# Fitting an antibody to a DUF6894 domain

How does an antibody grip a surface where greasy side chains lie among charged ones? It must cover the hydrophobic groups while finding partners for any polar groups it takes away from water. That is the problem posed by this site, which spans helix, strand and loop on a DUF6894 domain-containing protein from Methylobacterium.

Target sequence: MLRYFFDVHDSGPQFDDTGTELAGPDEAYAKAKSLLPDIASELIPTGGDQRMFMVLVRDENGHAVYSATLAFAGQRLQR

Starting antibody Fv: VH: EVQLVESGGGLVQPGGSLRLSCAASGFDLKFYSMNWVRQAPGKGLEWVGFILSFVRRSTTEYSTSVKGRFTISRDNSKNTLYLQMNSLRAEDTAVYYCARLPVLSPLSFWGQGTLVTVSS VL: DIQMTQSPSSLSASVGDRVTITCRASSSVSYLHWYQQKPGKAPKLLIYDASNLRSGVPSRFSGSGSGTDYTLTISSLQPEDFATYYCQQSKNGLATFGQGTKLEIK

A model of the two together, with the target as the first chain:
Amino acid sequence: MLRYFFDVHDSGPQFDDTGTELAGPDEAYAKAKSLLPDIASELIPTGGDQRMFMVLVRDENGHAVYSATLAFAGQRLQR
Amino acid sequence: EVQLVESGGGLVQPGGSLRLSCAASGFDLKFYSMNWVRQAPGKGLEWVGFILSFVRRSTTEYSTSVKGRFTISRDNSKNTLYLQMNSLRAEDTAVYYCARLPVLSPLSFWGQGTLVTVSS
Amino acid sequence: DIQMTQSPSSLSASVGDRVTITCRASSSVSYLHWYQQKPGKAPKLLIYDASNLRSGVPSRFSGSGSGTDYTLTISSLQPEDFATYYCQQSKNGLATFGQGTKLEIK
């Protein structure tokens, strides 16, 4: 088991200081991909029309090993 | 499998204090907004308050009926949500649920509830 | 504070009936959800954001509405549908539940 940290960047960074024990890097990549839609689903409805969310995965040595980004841009249309 | 398990309920005298716990498994609490909801015997559901995810700086809010008396907190290392209840009154008698409530997603998770009885 | 009023407060119906429950907010809400609760159990989400049926919920359940007026409809009542139903609003992250509608078998 290895420990991975899932930092979230929205309007600024929020660092994961507890981490999650996972079998290896493939499980960490999969977790990052599953977290991103969940974060977006909670935050987009309560925020503005321009949002960008990034999950940055760090290993136990502090090295970034994966990043995933989701961008939302809404536009009000007239006429 | 997602589970939420409340504990810490019981009998307490008016003016007393009690701390409820909600142990979560199957997801990391810190990434989600979490809620306390209560239900007095034979009555409807009443929202108590929330704690937002750490992305939202763990901001808390409370219903007017409990504001100033109840405090919600989260221990990320134990994956546990807490409700500290102070200055308890008879009208606080209820089953207390911890819940992950939907916003845009259809995901909704509730614990089994824990009974708090405030009685002389 | 947004107040949610459900109508009716209780209702008797027969298996196969069409049942309609309404929920009115004192002012416009951002999101409205419907829950089913059986005695001794936690509430179960049926419909999220007014009209979206949660996966695994039977298609006889439907929701509609916007602004302040919302409706839950059960098109053909089944024995397992006898329960209490709640609407729940959210606006700016704050939540309020309706007082509930108890649906009983006639």

Every structure and binding effect here is computed, and none is measured. Antibody residues are marked heavy or light and numbered sequentially along each chain. Each variant is compared with the parent sequence, the best design so far.

At the start, heavy CDR1 makes polar contacts around heavy F31, which rests on target F6 and L35. Heavy CDR2 meets target V8, Q14 and L43, while heavy CDR3 and light Y31 gather around target P45.

## Heavy CDR1 and the CDR3 loops

Q: Heavy K30 forms a salt bridge with target D16 and a hydrogen bond to T18, the backbone of heavy S33 bonds to target E42, and light G93 has no lasting contact. Should heavy K30→R + heavy S33→T + light G93→F be avoided?

A: No, it greatly boosts predicted binding and becomes the parent sequence. Arginine keeps the salt bridge, lies along target T18 and G19, and hydrogen-bonds to T20 and the G19 backbone. Threonine adds a side-chain bond to target E42, phenylalanine covers target E42 and T46, and heavy N76 meets target T18. Arginine's broad guanidinium group plausibly suits this polar loop, but the mutations share the credit.

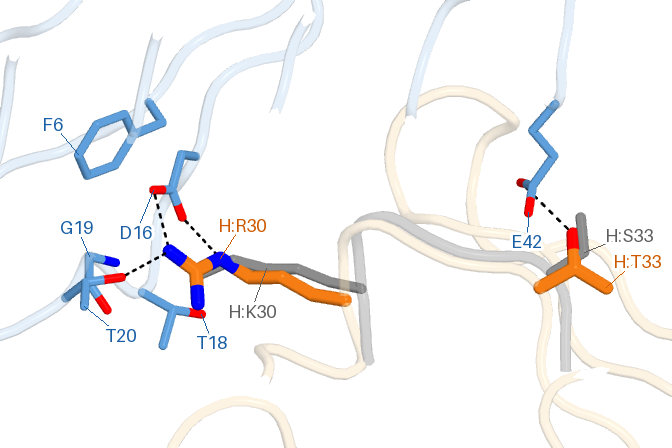
Heavy K30→R + S33→T near target D16, T20 and E42, with old side chains gray, new ones orange and target residues blue. Throughout, dashed lines are the polar contacts of just the one model drawn; some don't hold up in repeat predictions, and the text doesn't count them.

Q: Heavy S105 only grazes target S41. Plainly, does heavy S105→N help or harm?

A: It helps predicted binding and is carried forward. Asparagine hydrogen-bonds to target S41, probably because its amide reaches farther than serine's hydroxyl.

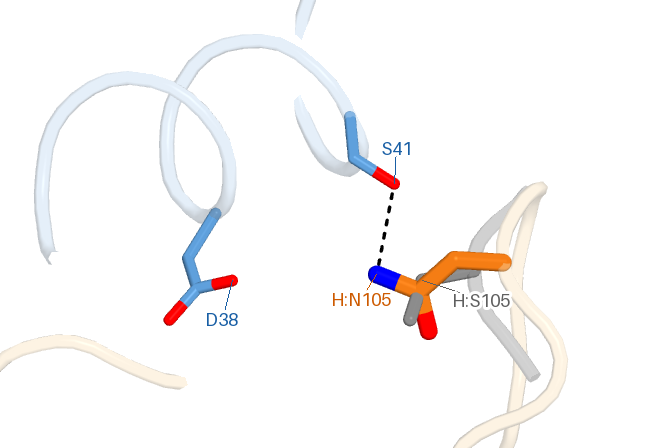
Heavy S105→N beside target D38 and S41.

Q: Heavy R30 engages target D16 and T18 through T20, heavy T33 bonds to target E42, and heavy R56 leans on target L43. What is the call on heavy R30→K + T33→S + R56→Q: keep, cut or indifferent?

A: Cut; modelled binding worsens sharply. Serine and glutamine preserve their positions' contacts, but lysine retains only the salt bridge to target D16. Losing arginine's wider network is the likeliest cause.

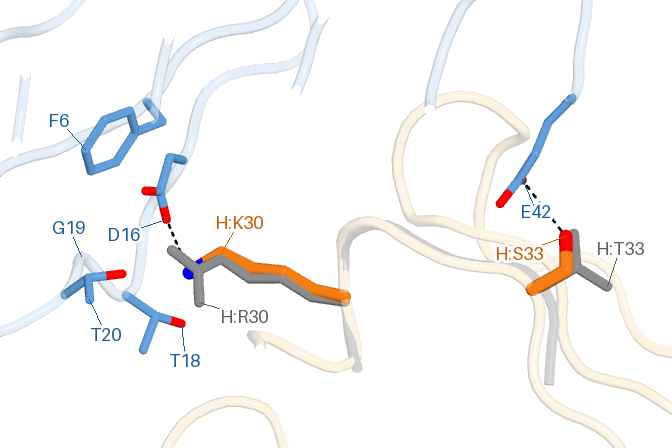
Heavy R30→K + T33→S near target D16, G19, T20 and E42.

Q: Heavy F31 sits against target F6 and L35, heavy L104 against target P45, and light F93 against target E42 and T46. Is heavy F31→L + heavy L104→F + light F93→V worth synthesizing for tighter binding?

A: No, it is expected to bind far worse, and no reliable complex emerges. Resizing these hydrophobic side chains may spoil their fit, though none can be blamed individually.

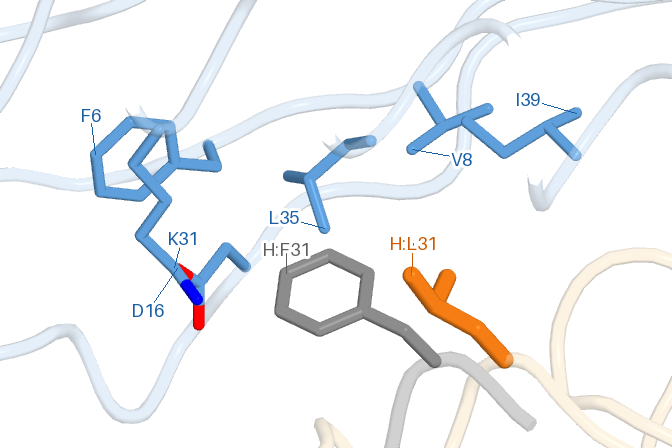
Heavy F31→L among target F6, V8, L35 and I39.

Q: Heavy R30 pairs with target D16, heavy F31 covers target F6 and L35, and heavy S53 has no regular partner. Is heavy R30→E + F31→D + S53→E a gain or a loss?

A: Seemingly a large loss in computed binding, with the antibody's placement uncertain. New carboxylates beside target D16 and over a hydrophobic patch would plausibly bring repulsion and a cost for shedding water.

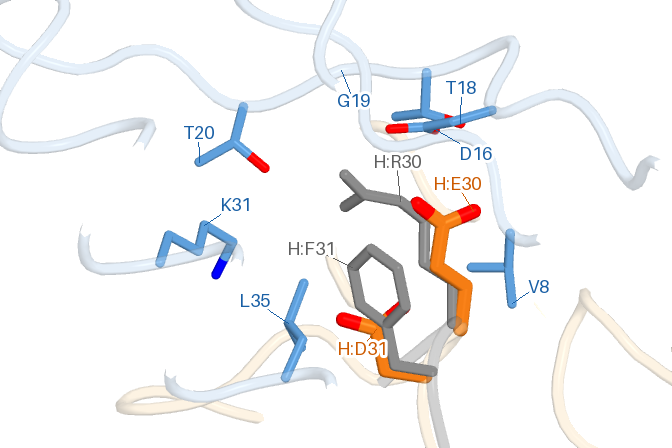
Heavy R30→E + F31→D, overlaid on the parent's pose, near target D16, K31 and L35.

Q: Heavy R30 holds the target's D16 loop, while heavy V103 brushes target S41, E42 and P45. What is the impact of heavy R30→Y + V103→Y?

A: Predicted binding strength decreases greatly. Heavy Y103 rests on target P45 and T46. Heavy Y30 hydrogen-bonds to target D16 and touches T18, but the salt bridge and the bonds to target G19 and T20 vanish. This again suggests that the loop favors arginine, although the other tyrosine may contribute to the loss.

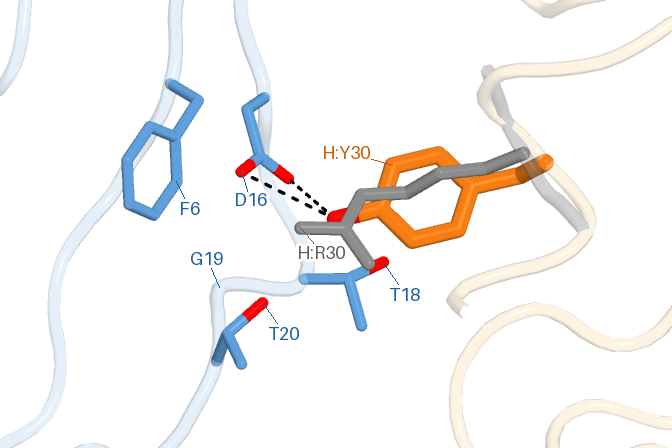
Heavy R30→Y beside target D16, T18, G19 and T20.

## Around heavy CDR2

Q: Heavy V55 contacts target V8, and heavy R56 contacts target L43. Should heavy V55→M + R56→A be avoided?

A: In this parent sequence, yes; predicted binding drops steeply. There is no dependable structure to explain why, or to separate the mutations.

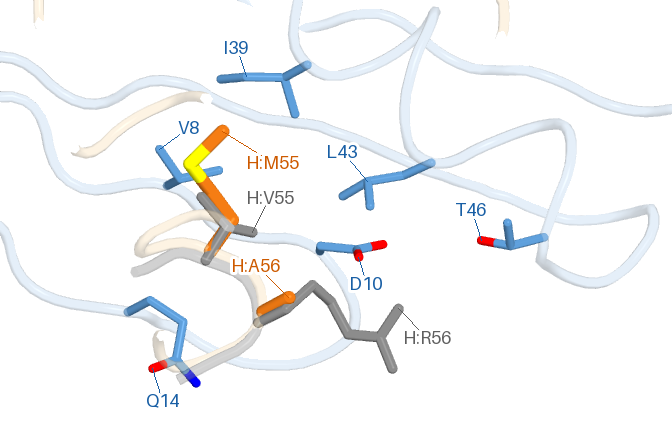
Heavy V55→M + R56→A, overlaid on the parent's pose, near target V8 and L43.

Q: Heavy S53 makes no consistent contact, and heavy V55 rests on target V8. Does heavy S53→P + V55→M help or harm?

A: It helps modelled binding, and both mutations enter the parent sequence. Methionine reaches target V8, Q14, I39 and L43, while proline skims target E42. Heavy F54 also gains target V8, and heavy N105 adds a backbone hydrogen bond with target S41. Methionine's flexible chain seems to suit this largely hydrophobic patch, but given the previous variant, any benefit probably depends on context, perhaps on proline shaping the loop.

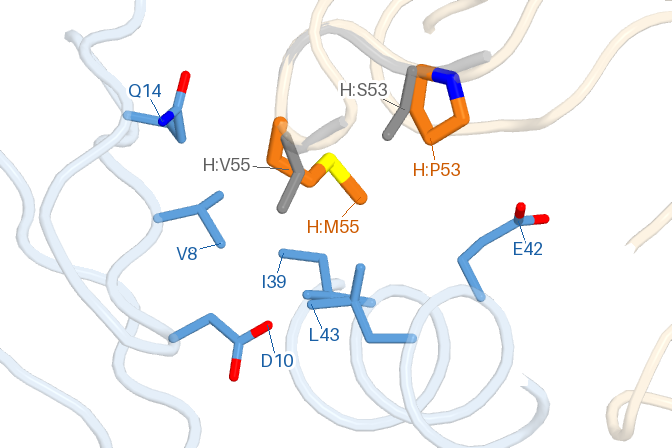
Heavy S53→P + V55→M among target V8, Q14, I39, E42 and L43.

Q: Heavy L29 has no stable target contact, and heavy R57 only brushes target Q14. Is heavy L29→I + R57→G worth making for tighter binding?

A: No, predicted binding is far weaker, with no clear docking arrangement. Such sparse contacts do not explain the loss; altered loop shape is one possibility.

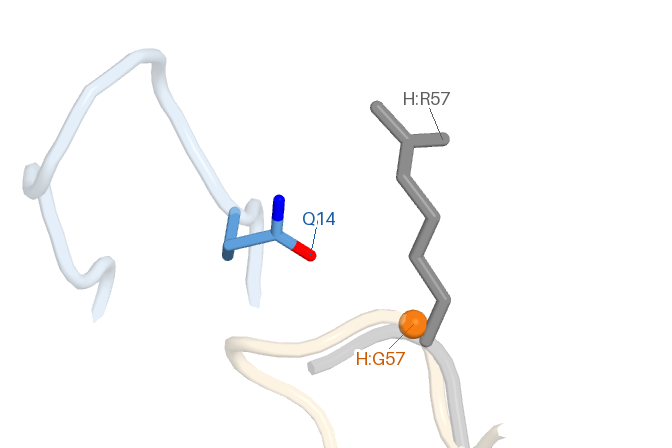
Heavy R57→G beside target Q14.

Q: Heavy P53 lightly touches target E42. Would you judge heavy P53→I a gain or a loss?

A: A large predicted loss, leaving the complex poorly defined. Serine and proline both fit here, so isoleucine may be too bulky, and it also removes proline's backbone restraint.

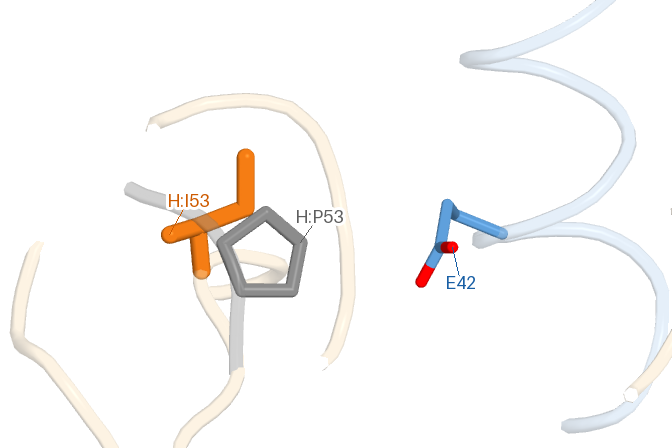
Heavy P53→I, overlaid on the parent's pose, beside target E42.

## The light chain and the interface rim

Q: Heavy R57 grazes target Q14, and light S90 has no settled partner. How does heavy R57→G + light S90→N affect binding?

A: Computed binding strength decreases greatly. The antibody docks differently, with a backbone hydrogen bond between light N90 and target R3, and nothing lasting from heavy G57. Both variants carrying this glycine fare badly, which may reflect a loosened loop, but neither isolates it.

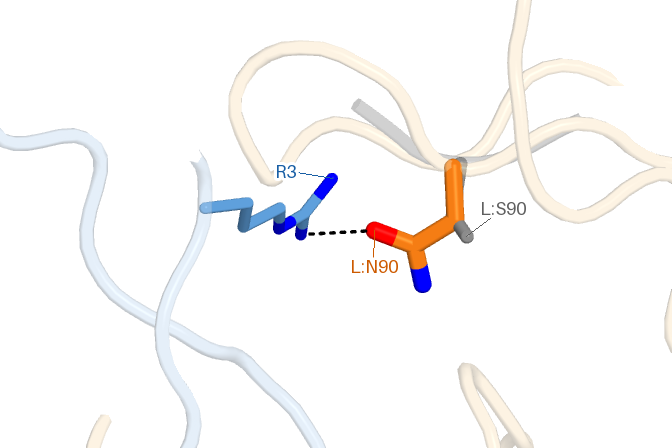
Light S90→N beside target R3, with the parent overlaid on the variant's pose.

Q: Light R54 makes no sustained contact with the target. Should light R54→K be avoided?

A: As a lone mutation here, yes; predicted binding drops sharply and the antibody cannot be placed reliably. The charge is conserved, and the contacts offer no explanation.

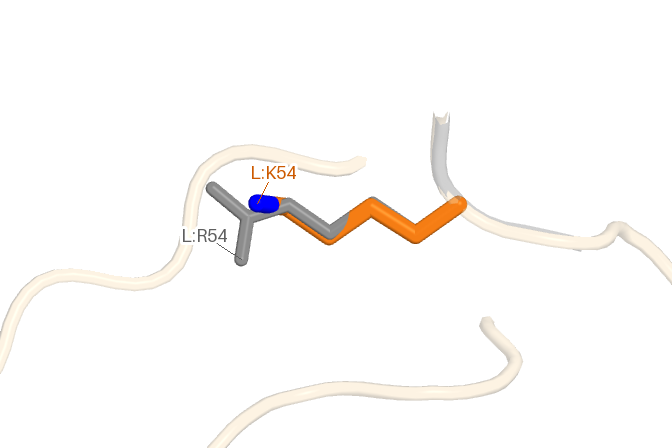
Light R54→K, overlaid on the parent's pose, with no target residue close enough to draw.

## Along the target helix

Q: Heavy T33 bonds to target E42 through both backbone and side chain, and heavy V103 lies against target P45. Does heavy T33→R + V103→S help or harm?

A: It greatly harms modelled binding and yields no trustworthy structure. Arginine might seem a natural partner for glutamate, but it may overfill a space that suits serine or threonine. The effect of heavy S103 cannot be separated out.

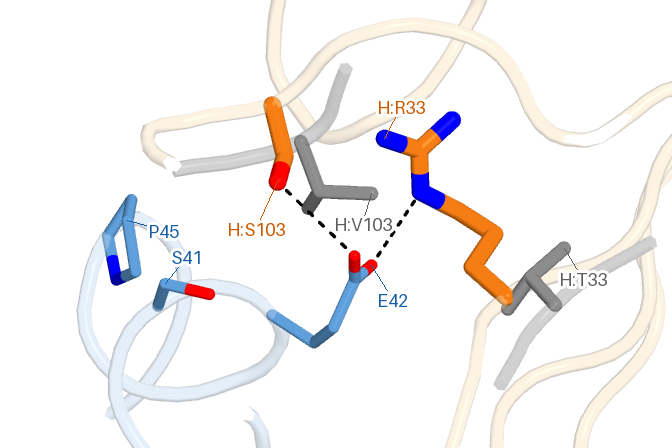
Heavy T33→R + V103→S near target S41, E42 and P45.

Q: Heavy L107 has no persistent target contact. Is the call on heavy L107→K keep, cut or indifferent?

A: Cut; predicted binding worsens. Lysine forms a salt bridge with target D38, heavy F31 gains target V8 and light F93 gains target L43, yet heavy R30 loses its packing against target G19. The new charge pair may not repay its desolvation and the shifts elsewhere.

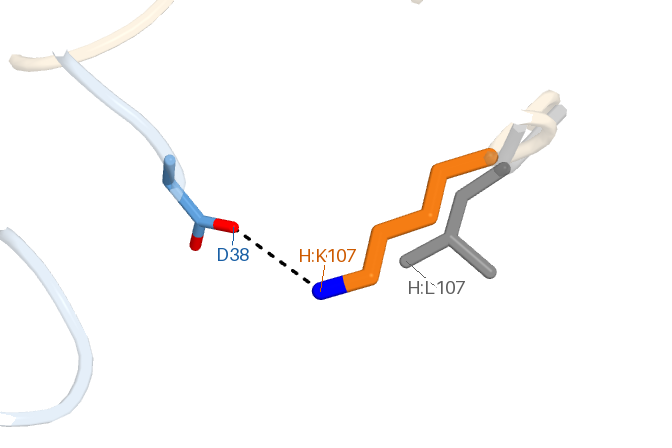
Heavy L107→K beside target D38.

Q: Heavy P53 and R57 skim target E42 and Q14, respectively. Heavy F54 covers target V8 and Q14 through D16, while heavy L104 covers target S41, I44 and P45, with a backbone bond to S41. Is heavy P53→L + F54→L + R57→F + L104→D worth synthesizing?

A: No, it is expected to bind far worse, and its placement is unresolved. Removing an aromatic ring and putting charge against target I44 and P45 are plausible costs, as is crowding at heavy position 53.

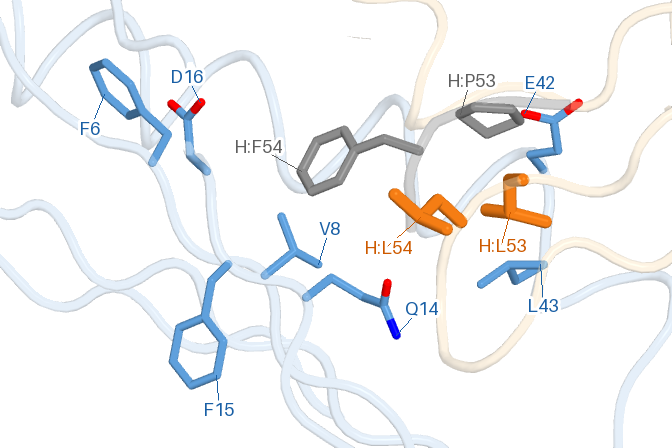
Heavy P53→L + F54→L near target V8, Q14, F15, D16 and E42.

Q: Heavy T33 bonds to target E42, heavy R56 meets target L43, heavy L104 covers target S41, I44 and P45, and heavy N105 bonds to target D38 and S41. Is heavy T33→S + R56→Q + L104→G + N105→G a gain or a loss?

A: Seemingly a large loss in predicted binding, without a convincing complex. Adjacent glycines would strip away helix contacts and could slacken heavy CDR3, although the other mutations may matter too.

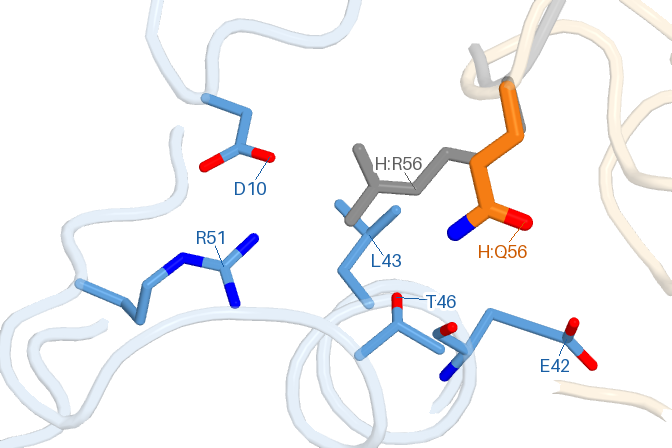
Heavy R56→Q, overlaid on the parent's pose, near target E42, L43 and T46.

Q: Heavy R56 rests against target L43. What is the impact of heavy R56→A alone?

A: Predicted binding strength is essentially unaffected, so the parent sequence stays. Alanine scarcely reaches target L43, and packing is lost between heavy R30 and target G19 and between heavy F54 and target V8. The long side chain at heavy position 56 appears dispensable here.

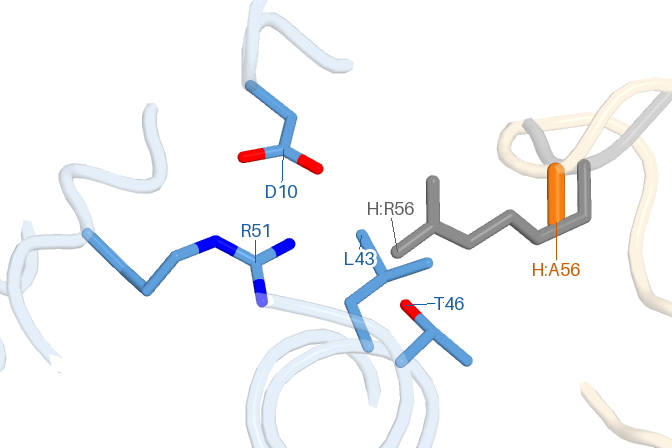
Heavy R56→A near target D10, L43, T46 and R51.

Q: Heavy R56 touches target L43 and heavy V103 touches target P45, while heavy L107 and light R54 lack regular partners. Should heavy R56→A + heavy V103→G + heavy L107→K + light R54→K be avoided?

A: No, it boosts predicted binding and is adopted. Alanine just grazes target L43, and the other new residues make no lasting contact, so heavy K107 lacks its earlier salt bridge. Light F93 gains target P45, while heavy F54 loses target V8 and heavy N105 loses its backbone bond with target S41.

These contacts do not readily explain the gain. Three of the mutations are neutral or harmful alone. Glycine may let the loops settle differently, but it is never tested by itself, so the credit belongs to the combination.

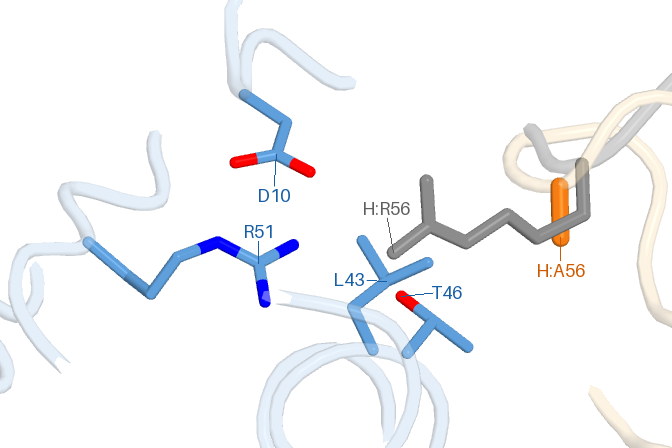
Heavy R56→A with target D10, L43, T46 and R51.

## The whole interface

This last variant is the best overall, with a confidently modelled interface and far better predicted binding than the start. It carries heavy K30→R + S33→T + S53→P + V55→M + R56→A + V103→G + S105→N + L107→K, together with light R54→K + G93→F.

Final sequence: VH: EVQLVESGGGLVQPGGSLRLSCAASGFDLRFYTMNWVRQAPGKGLEWVGFILPFMARSTTEYSTSVKGRFTISRDNSKNTLYLQMNSLRAEDTAVYYCARLPGLNPKSFWGQGTLVTVSS VL: DIQMTQSPSSLSASVGDRVTITCRASSSVSYLHWYQQKPGKAPKLLIYDASNLKSGVPSRFSGSGSGTDYTLTISSLQPEDFATYYCQQSKNFLATFGQGTKLEIK

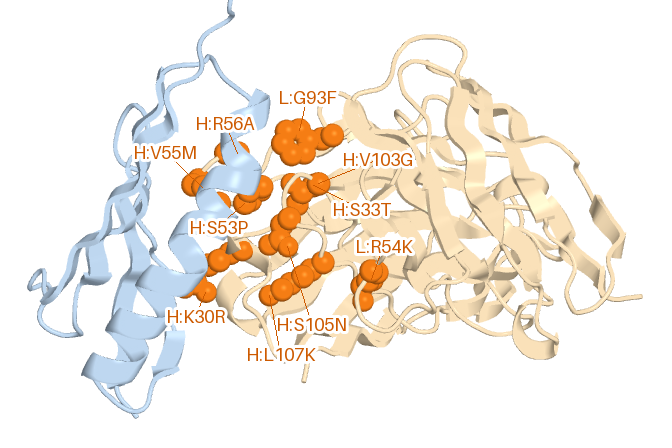
The final complex, with the target pale blue, the antibody pale orange and side chains that differ from the start as orange spheres.

For the target's polar groups, the predictions favor arginine at heavy 30 across target D16 and T18 through T20, with heavy D28 alongside, pairing with target K31. Along the helix they favor neutral hydrogen-bonding side chains: a compact heavy T33 for target E42, and heavy Y32 and N105 for target D38.

For packing, they favor aromatic rings at heavy 31, over target F6, L35 and I39; at heavy 54, along target Q14 through D16; and at light 93, against target P45 and T46. Heavy L104 supplies a hydrophobic cover for target I44 and P45, and flexible heavy M55, accompanied by heavy P53, spans target V8, I39 and L43. Most of these preferences are inferred from combined mutations.

The predictions disfavor variants that replace heavy R30, put acids against hydrophobic patches, add bulk at heavy 33 or 53, or place glycine at heavy 57 or at heavy 104 and 105. Mutations with little direct contact are best judged in combination, since their effects alone can be a poor guide.